Target: the bacterial UPF0235 protein C4532_01160.

Target sequence: MAYLQGTEQGTVVNVRVQPRSSVNGVAGVADDCLKVRVNAPPIEGAANEACRELLAKAFGIGKARVEILSGSKSRTKRILLKNLDEGTASDRIARLLQEYRPKR

Starting binder sequence: SEEERRRIRNEISMTIDDIEDAIEQLERLEEMKEEAIRSGSATRAIRELFRRSRRRIINEIRRLIRKLRRLLRRLARVQ

This is the structural model for those sequences.
């Protein structure tokens, strides 16, 4: 999983955020990033908070354990899932990708 | 290589999509501001929030345009 990297503090995930979605959800994988869609107003900080909320729900952890390490002003972000091991994170993403696959 | 050119072209396409989305977000922000003014809910703090939000989106568009220019230069150098 090129978009996941285990560390001593948890798992770092590379995400690409699409803020103009009518729904929140994991939308797939592309270019070594987990694609996420968020429905957030174009107000400073809103997409970051929506992204943190989405990832907290997706990985089953508290929002306080989701930290944006870099890319706060970018659509591409590095995000730390505190105290979540890479194996557990990988299993959760695999499940999410099965539930939210684009139509063929 | 042709594979490298294709990767750069894909990144160019995504960058253009990001610029278009940012312009749409700017339009949406303006609509929200106008509604707040019409409804009498545009306090000084809310107006400042809109101003900061607009500045952030404009700065993002500028960064994306610079990224697009770098990608075009890279594409021109790939054989």
């Amino acid at each position: 999983m090129a978009y996941l990297q285990g560390t001593e503090q948890g798992t770092v995930v590379n995400v690409r955020v699409q803020p103009r979605s009518s729904v929140n959800g994991v939308a797939g994988v592309a270019d070594d990033c987990l694609k996420v869609r968020v429905n957030a107003p174009p107000i400073e900080g809103a997409a970051n908070e929506a992204c943190r909320e989405l990832l907290a729900k997706a990985f089953g952890i508290g929002k306080a354990r989701v930290e944006i390490l870099s890319g706060s002003k970018s659509r591409t972000k590095r995000i730390l899932l505190k105290n979540l091991d890479e194996g557990t994170a990988s299993d959760r993403i695999a499940r999410l990708l099965q539930e939210y696959r684009p139509k063929r | 290589s042709e594979e490298e050119r294709r990767r750069i072209r894909n990144e160019i396409s995504m960058t253009i999509d990001d610029i278009e989305d940012a312009i749409e977000q700017l339009e949406r922000l303006e609509e929200m501001k106008e509604e707040a003014i019409r409804s009498g809910s545009a306090t000084r703090a809310i107006r400042e929030l809109f101003r900061r939000s607009r500045r952030r989106i404009i700065n993002e568009i500028r960064r994306l345009i610079r990224k697009l220019r770098r990608l075009l230069r890279r594409l021109a150098r790939v054989q």

All structures and effects on binding described here are computed, not measured in an experiment.

## Mutant 1

What happens when the starting binder, our first template, takes the swaps R28H and K67R?

Result: The pair is expected to reduce affinity. In the template, Arg28 on binder helix 1 lies against target Pro42 and hydrogen bonds to the backbone of target Ala40, while Lys67 on helix 2 has no lasting contact. The shorter histidine may not reach as well, but the mutant cannot be placed reliably and neither swap is tested alone.

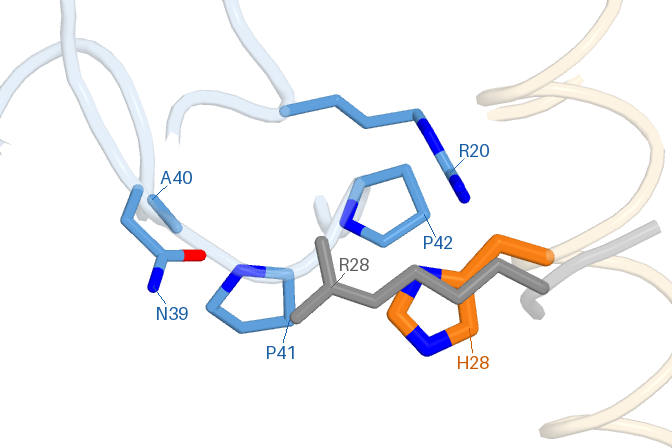
R28H near target Arg20, Ala40 and Pro42, with the old side chain gray, the new one orange and target residues blue. Throughout, dashed lines are the polar contacts of just the one model drawn; the text goes by what most predictions agree on, which may be fewer bonds.

## Mutant 2

How does the binder respond to E24D on helix 1?

Result: Predicted affinity is essentially unchanged, and the template stays. Like Glu24, binder Asp24 rests against target Arg20 and forms a salt bridge with it. The long, flexible arginine can apparently meet either acid.

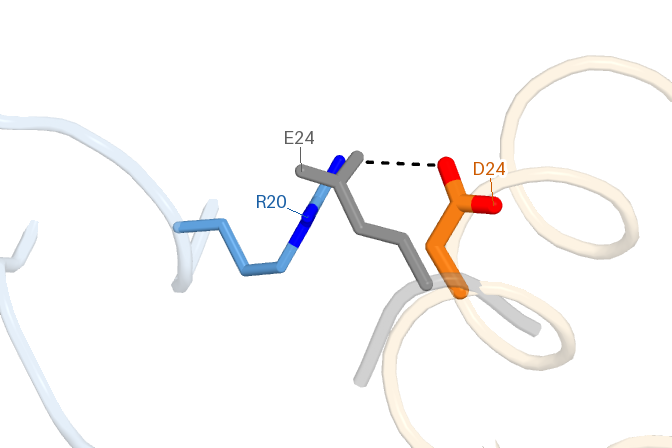
E24D beside target Arg20.

## Mutant 3

What does Q25D do at the neighbouring position?

Result: This mutant is about as good a predicted binder as the template and is not kept. Binder Asp25 preserves the glutamine's contact with target Pro42, touches target Arg20 and pairs with target Arg75. However, binder Asp21 loses its own bridge to Arg75, and binder Arg28 now lies against the like-charged Arg20. Gains and losses seem to cancel.

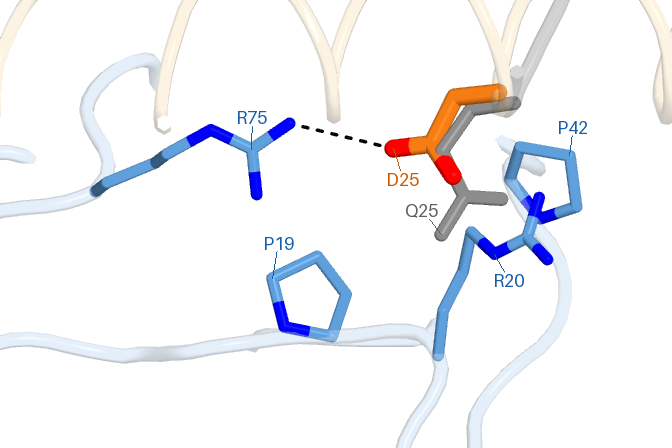
Q25D among target Pro19, Arg20, Pro42 and Arg75.

## Mutant 4

How do D21M and S53V fare, one on each helix?

Result: Together they make a poorer predicted binder, with no dependable placement on the target. Binder Asp21 forms salt bridges with target Arg20 and Arg75. Binder Ser53 touches target Ile43 and hydrogen bonds to the backbone of target Glu44. Both replacements lack polar groups suited to these bonds, so either could be responsible.

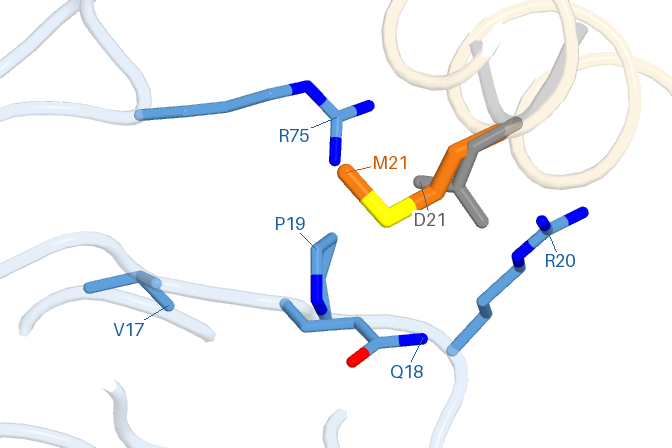
D21M near target Pro19, Arg20 and Arg75.

## Mutant 5

What is the effect of D21N on its own?

Result: Affinity is expected to fall, and the binding arrangement becomes uncertain. Asparagine is about the size of binder Asp21 but neutral. It probably gives up the salt bridges to target Arg20 and Arg75 without offering extra packing surface in exchange.

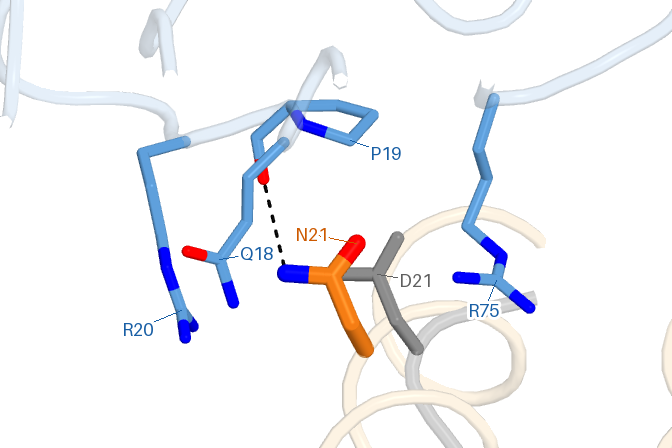
D21N with target Gln18, Pro19, Arg20 and Arg75.

## Mutant 6

What follows from combining Q25E and L29K?

Result: The combination is expected to reduce affinity. Binder Gln25 and Leu29, a helical turn apart, both lean on target Pro42. A proline ring offers no charge to pair with, so two charged neighbours may suit it badly. The new geometry is unresolved, and the swaps cannot be judged separately.

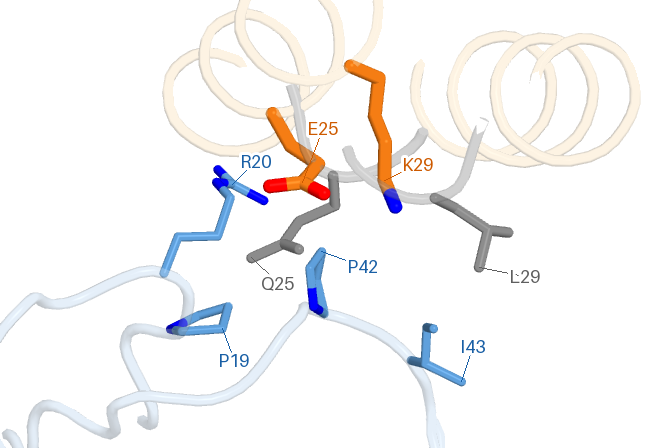
Q25E and L29K near target Arg20, Pro42 and Ile43.

## Mutant 7

How does the template take L29R with I57L?

Result: A poorer predicted binder emerges, without a trustworthy model of the complex. Binder Leu29 sits against target Pro42, which binder Ile57 on helix 2 only grazes. As in mutant 6, a positive charge replaces a hydrophobic contact at position 29. That is a plausible cause, though I57L may contribute.

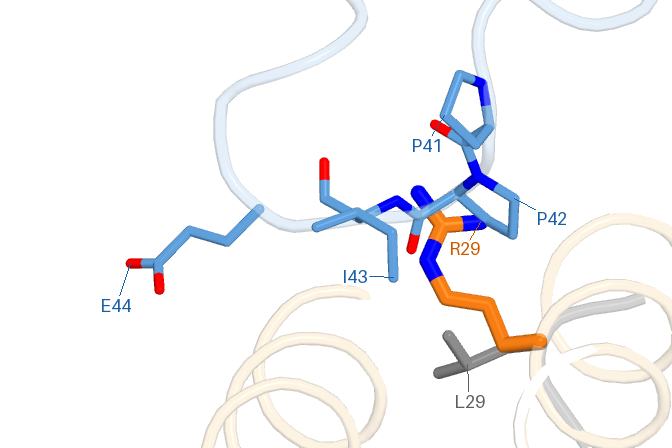
L29R beside target Pro41, Pro42, Ile43 and Glu44.

## Mutant 8

What do the swaps D21E and K67E bring?

Result: They lower the predicted affinity and leave the docking unclear. Binder Glu21 keeps the aspartate's charge, but its extra carbon might misplace that charge between target Arg20 and Arg75. Binder Lys67 has no persistent partner, so the contacts say little about reversing its charge.

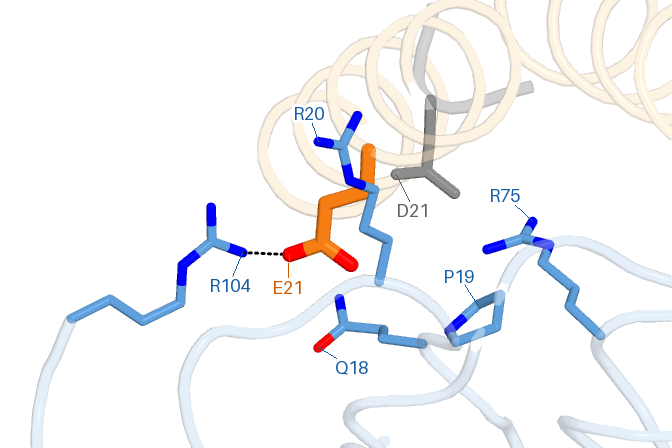
D21E near target Pro19, Arg20, Arg75 and Arg104.

## Mutant 9

What does a single Q25H swap do?

Result: The swap is expected to reduce affinity. Binder Gln25 contacts target Pro42, as the aspartate in mutant 3 does. Histidine's bulkier, stiffer ring may fit this spot less well, although there is no reliable structure to confirm it.

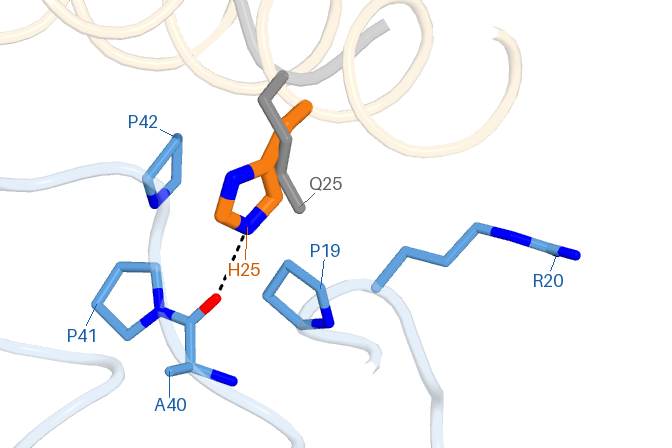
Q25H among target Pro19, Arg20, Ala40, Pro41 and Pro42.

## Mutant 10

How do A22Y and R63W affect the interface?

Result: This mutant is a poorer predicted binder, and its position on the target is doubtful. Binder Ala22 just brushes target Arg75, while binder Arg63 on helix 2 hydrogen bonds to the backbone of target Lys73. Tyrosine might crowd the first site, or tryptophan might forfeit the bond at the second.

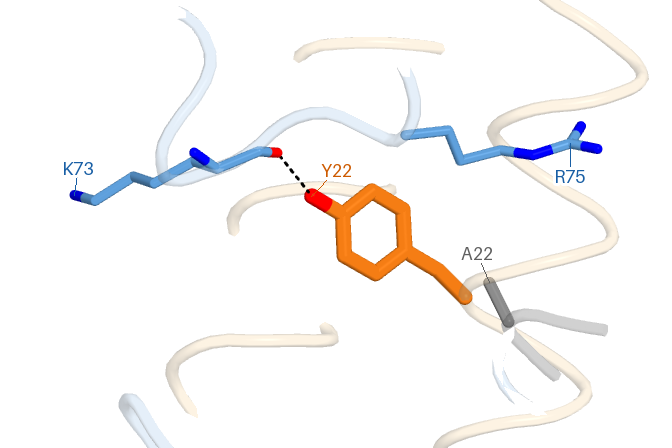
A22Y near target Lys73 and Arg75.

## Mutant 11

What comes of pairing D18N with L29Q?

Result: Predicted affinity drops, and no convincing complex is modelled. Binder Asp18 forms a salt bridge with target Arg16 and touches target Arg75, while binder Leu29 meets target Pro42. The two amides remove a charge from the first site and add polarity to the second. Either could be costly.

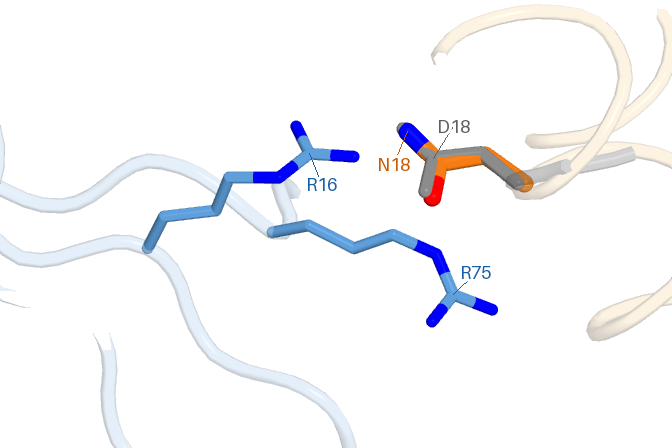
D18N with target Arg16 and Arg75.

## Mutant 12

What happens when Q25H is joined by M32F?

Result: Reduced affinity is expected, with an uncertain binding arrangement. Binder Met32 lies across target Pro41, Pro42 and Ile43, a nonpolar patch that could in principle accept phenylalanine. Since Q25H already lowers predicted affinity alone, this mutant says little about M32F.

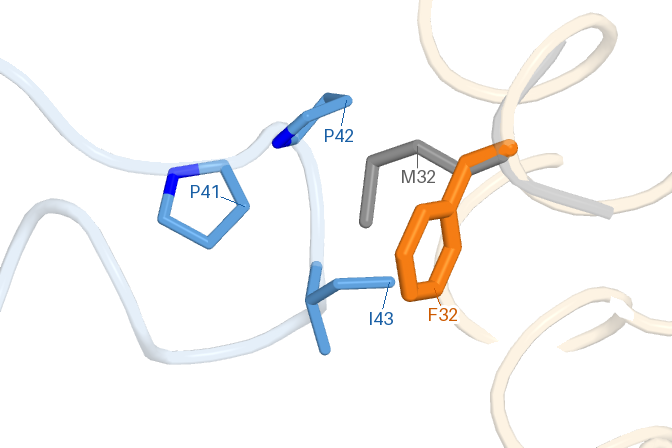
M32F beside target Pro41, Pro42 and Ile43.

## Mutant 13

How does helix 1 respond to E20M and M32P?

Result: The swaps give a poorer predicted binder that cannot be docked with confidence. Binder Glu20 has no regular target partner, whereas binder Met32 covers target Pro41, Pro42 and Ile43. Proline is shorter and tends to disrupt helices, making M32P the likelier cause, though it is not tested alone.

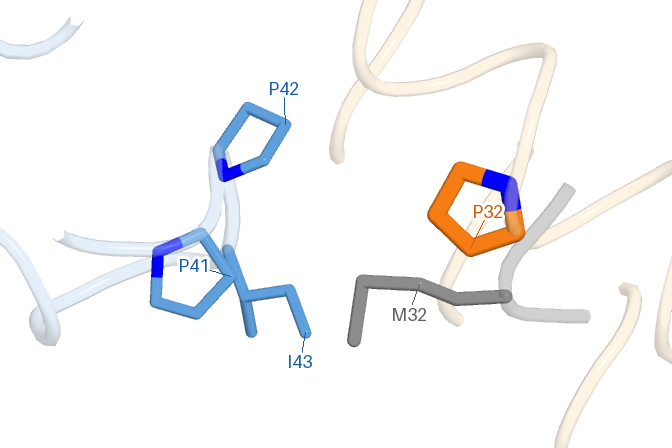
M32P near target Pro41, Pro42 and Ile43.

## Mutant 14

What is the outcome of M14Q with D21Y?

Result: The pair is expected to enhance affinity greatly, and this mutant becomes the template. The binder shifts on the target. Its Tyr21 lies against target Pro19, Ser74 and Arg75, replacing the aspartate's two salt bridges. Where binder Met14 rested on target Asp31, Gln14 only skims target Ser74 and Thr76.

The binder's acids also change partners. Asp17 now bridges target Arg16 and Arg75, Asp18 leaves those residues to hydrogen bond with target Ser74, and Glu24 trades target Arg20 for Arg75. Position 21 therefore need not be charged. A broad ring may supply the packing while nearby acids satisfy the arginines, but the credit belongs to both swaps together.

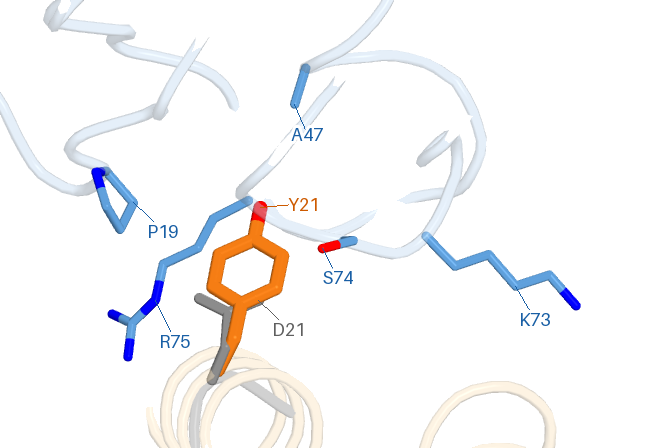
D21Y among target Pro19, Ala47, Lys73, Ser74 and Arg75.

## Mutant 15

What do E24D and R56K do to this template?

Result: They make a better predicted binder, and both are carried forward. Binder Asp24 touches and pairs with target Arg20, whereas Glu24 paired with target Arg75. On helix 2, Lys56 keeps the arginine's packing and salt bridge with target Glu44. Target Arg75 also loses its bridge to binder Glu20 but gains a backbone hydrogen bond with binder Asp17.

E24D makes no clear difference in mutant 2, so its value may depend on the shifted arrangement, or R56K may supply the gain.

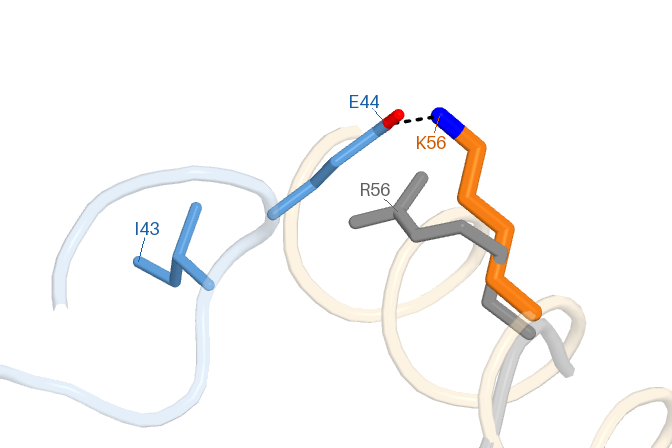
R56K beside target Ile43 and Glu44.

## Mutant 16

How do Y21K and L49R fare?

Result: The mutant is a much poorer predicted binder, with no credible placement. In the template, binder Tyr21 nestles against target Pro19, Lys73, Ser74 and Arg75, and binder Leu49 on helix 2 meets target Ile43. Lysine removes the ring and brings positive charge to an already positive site, while arginine puts a charge against a hydrophobic partner. Both plausibly contribute.

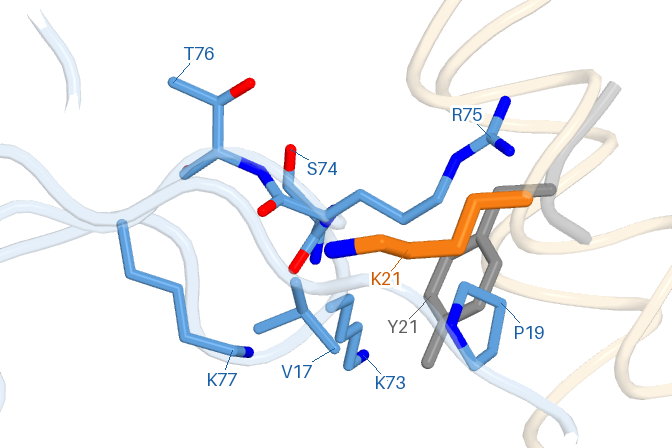
Y21K near target Pro19, Lys73, Ser74 and Arg75.

## Mutant 17

What does R28F do by itself?

Result: This swap is expected to enhance affinity, and it enters the template. Binder Arg28 touches target Pro42 and hydrogen bonds to the backbone of target Ala40, but it also presses against the like-charged target Arg20. Phe28 gives up the hydrogen bond and spreads over Arg20, Pro41 and Pro42. Relieving the repulsion and covering both prolines probably outweighs the lost bond.

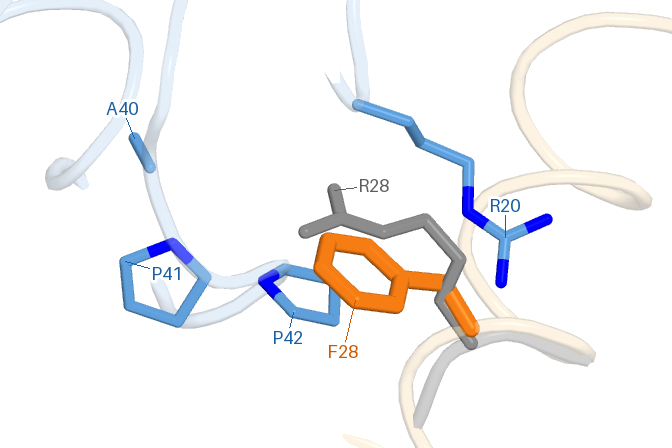
R28F among target Arg20, Ala40, Pro41 and Pro42.

## Mutant 18

What is the effect of D18G with F28N?

Result: Predicted affinity falls sharply, and the complex is no longer modelled reliably. Glycine removes the side chain of binder Asp18, which hydrogen bonds to target Ser74, and may loosen helix 1. The small, polar asparagine is unlikely to cover target Arg20, Pro41 and Pro42 as binder Phe28 does. Their separate costs are unknown.

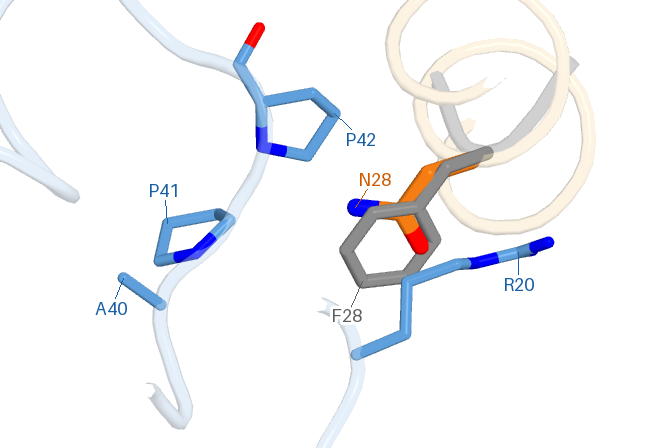
F28N near target Arg20, Ala40, Pro41 and Pro42.

## What the target wants

The best design is mutant 17, which carries M14Q, D21Y, E24D, R28F and R56K. It is a far better predicted binder than the start, and its interface is modelled with confidence.

Final binder sequence: SEEERRRIRNEISQTIDDIEYAIDQLEFLEEMKEEAIRSGSATRAIRELFRRSRRKIINEIRRLIRKLRRLLRRLARVQ

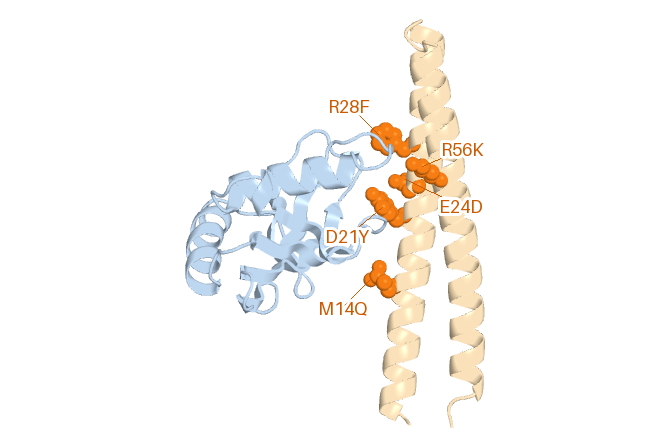
The whole final complex, with the target pale blue, the binder pale orange and side chains that differ from the start as orange spheres.

The predictions favor two aromatic anchors on binder helix 1. Tyr21 fits against target Pro19 and the loop from Lys73 to Arg75, and Phe28 covers target Arg20, Pro41 and Pro42. Only the phenylalanine's benefit is shown by a single swap. Binder Gln25, Leu29, Met32 and Leu49 complete an uncharged, mostly hydrophobic surface over the target's Pro41 to Ile43 stretch.

Around these anchors, the favored design offers acids to the target's basic residues: binder Asp17 to Arg16 and Arg75, Asp24 and Glu31 to Arg20, and Glu60 to Lys73. Binder Lys56 supplies a positive charge for target Glu44, while binder Gln14 and Asp18 hydrogen bond to target Ser74.

The predictions argue against histidine at binder position 25, asparagine at 21 and a positive charge at 28 beside target Arg20. Less firmly, because the swaps come in pairs, they discourage positive charge at 21 or 49, charged or polar residues at 29, a small polar residue at 28, and proline or glycine within the contacting stretch of helix 1.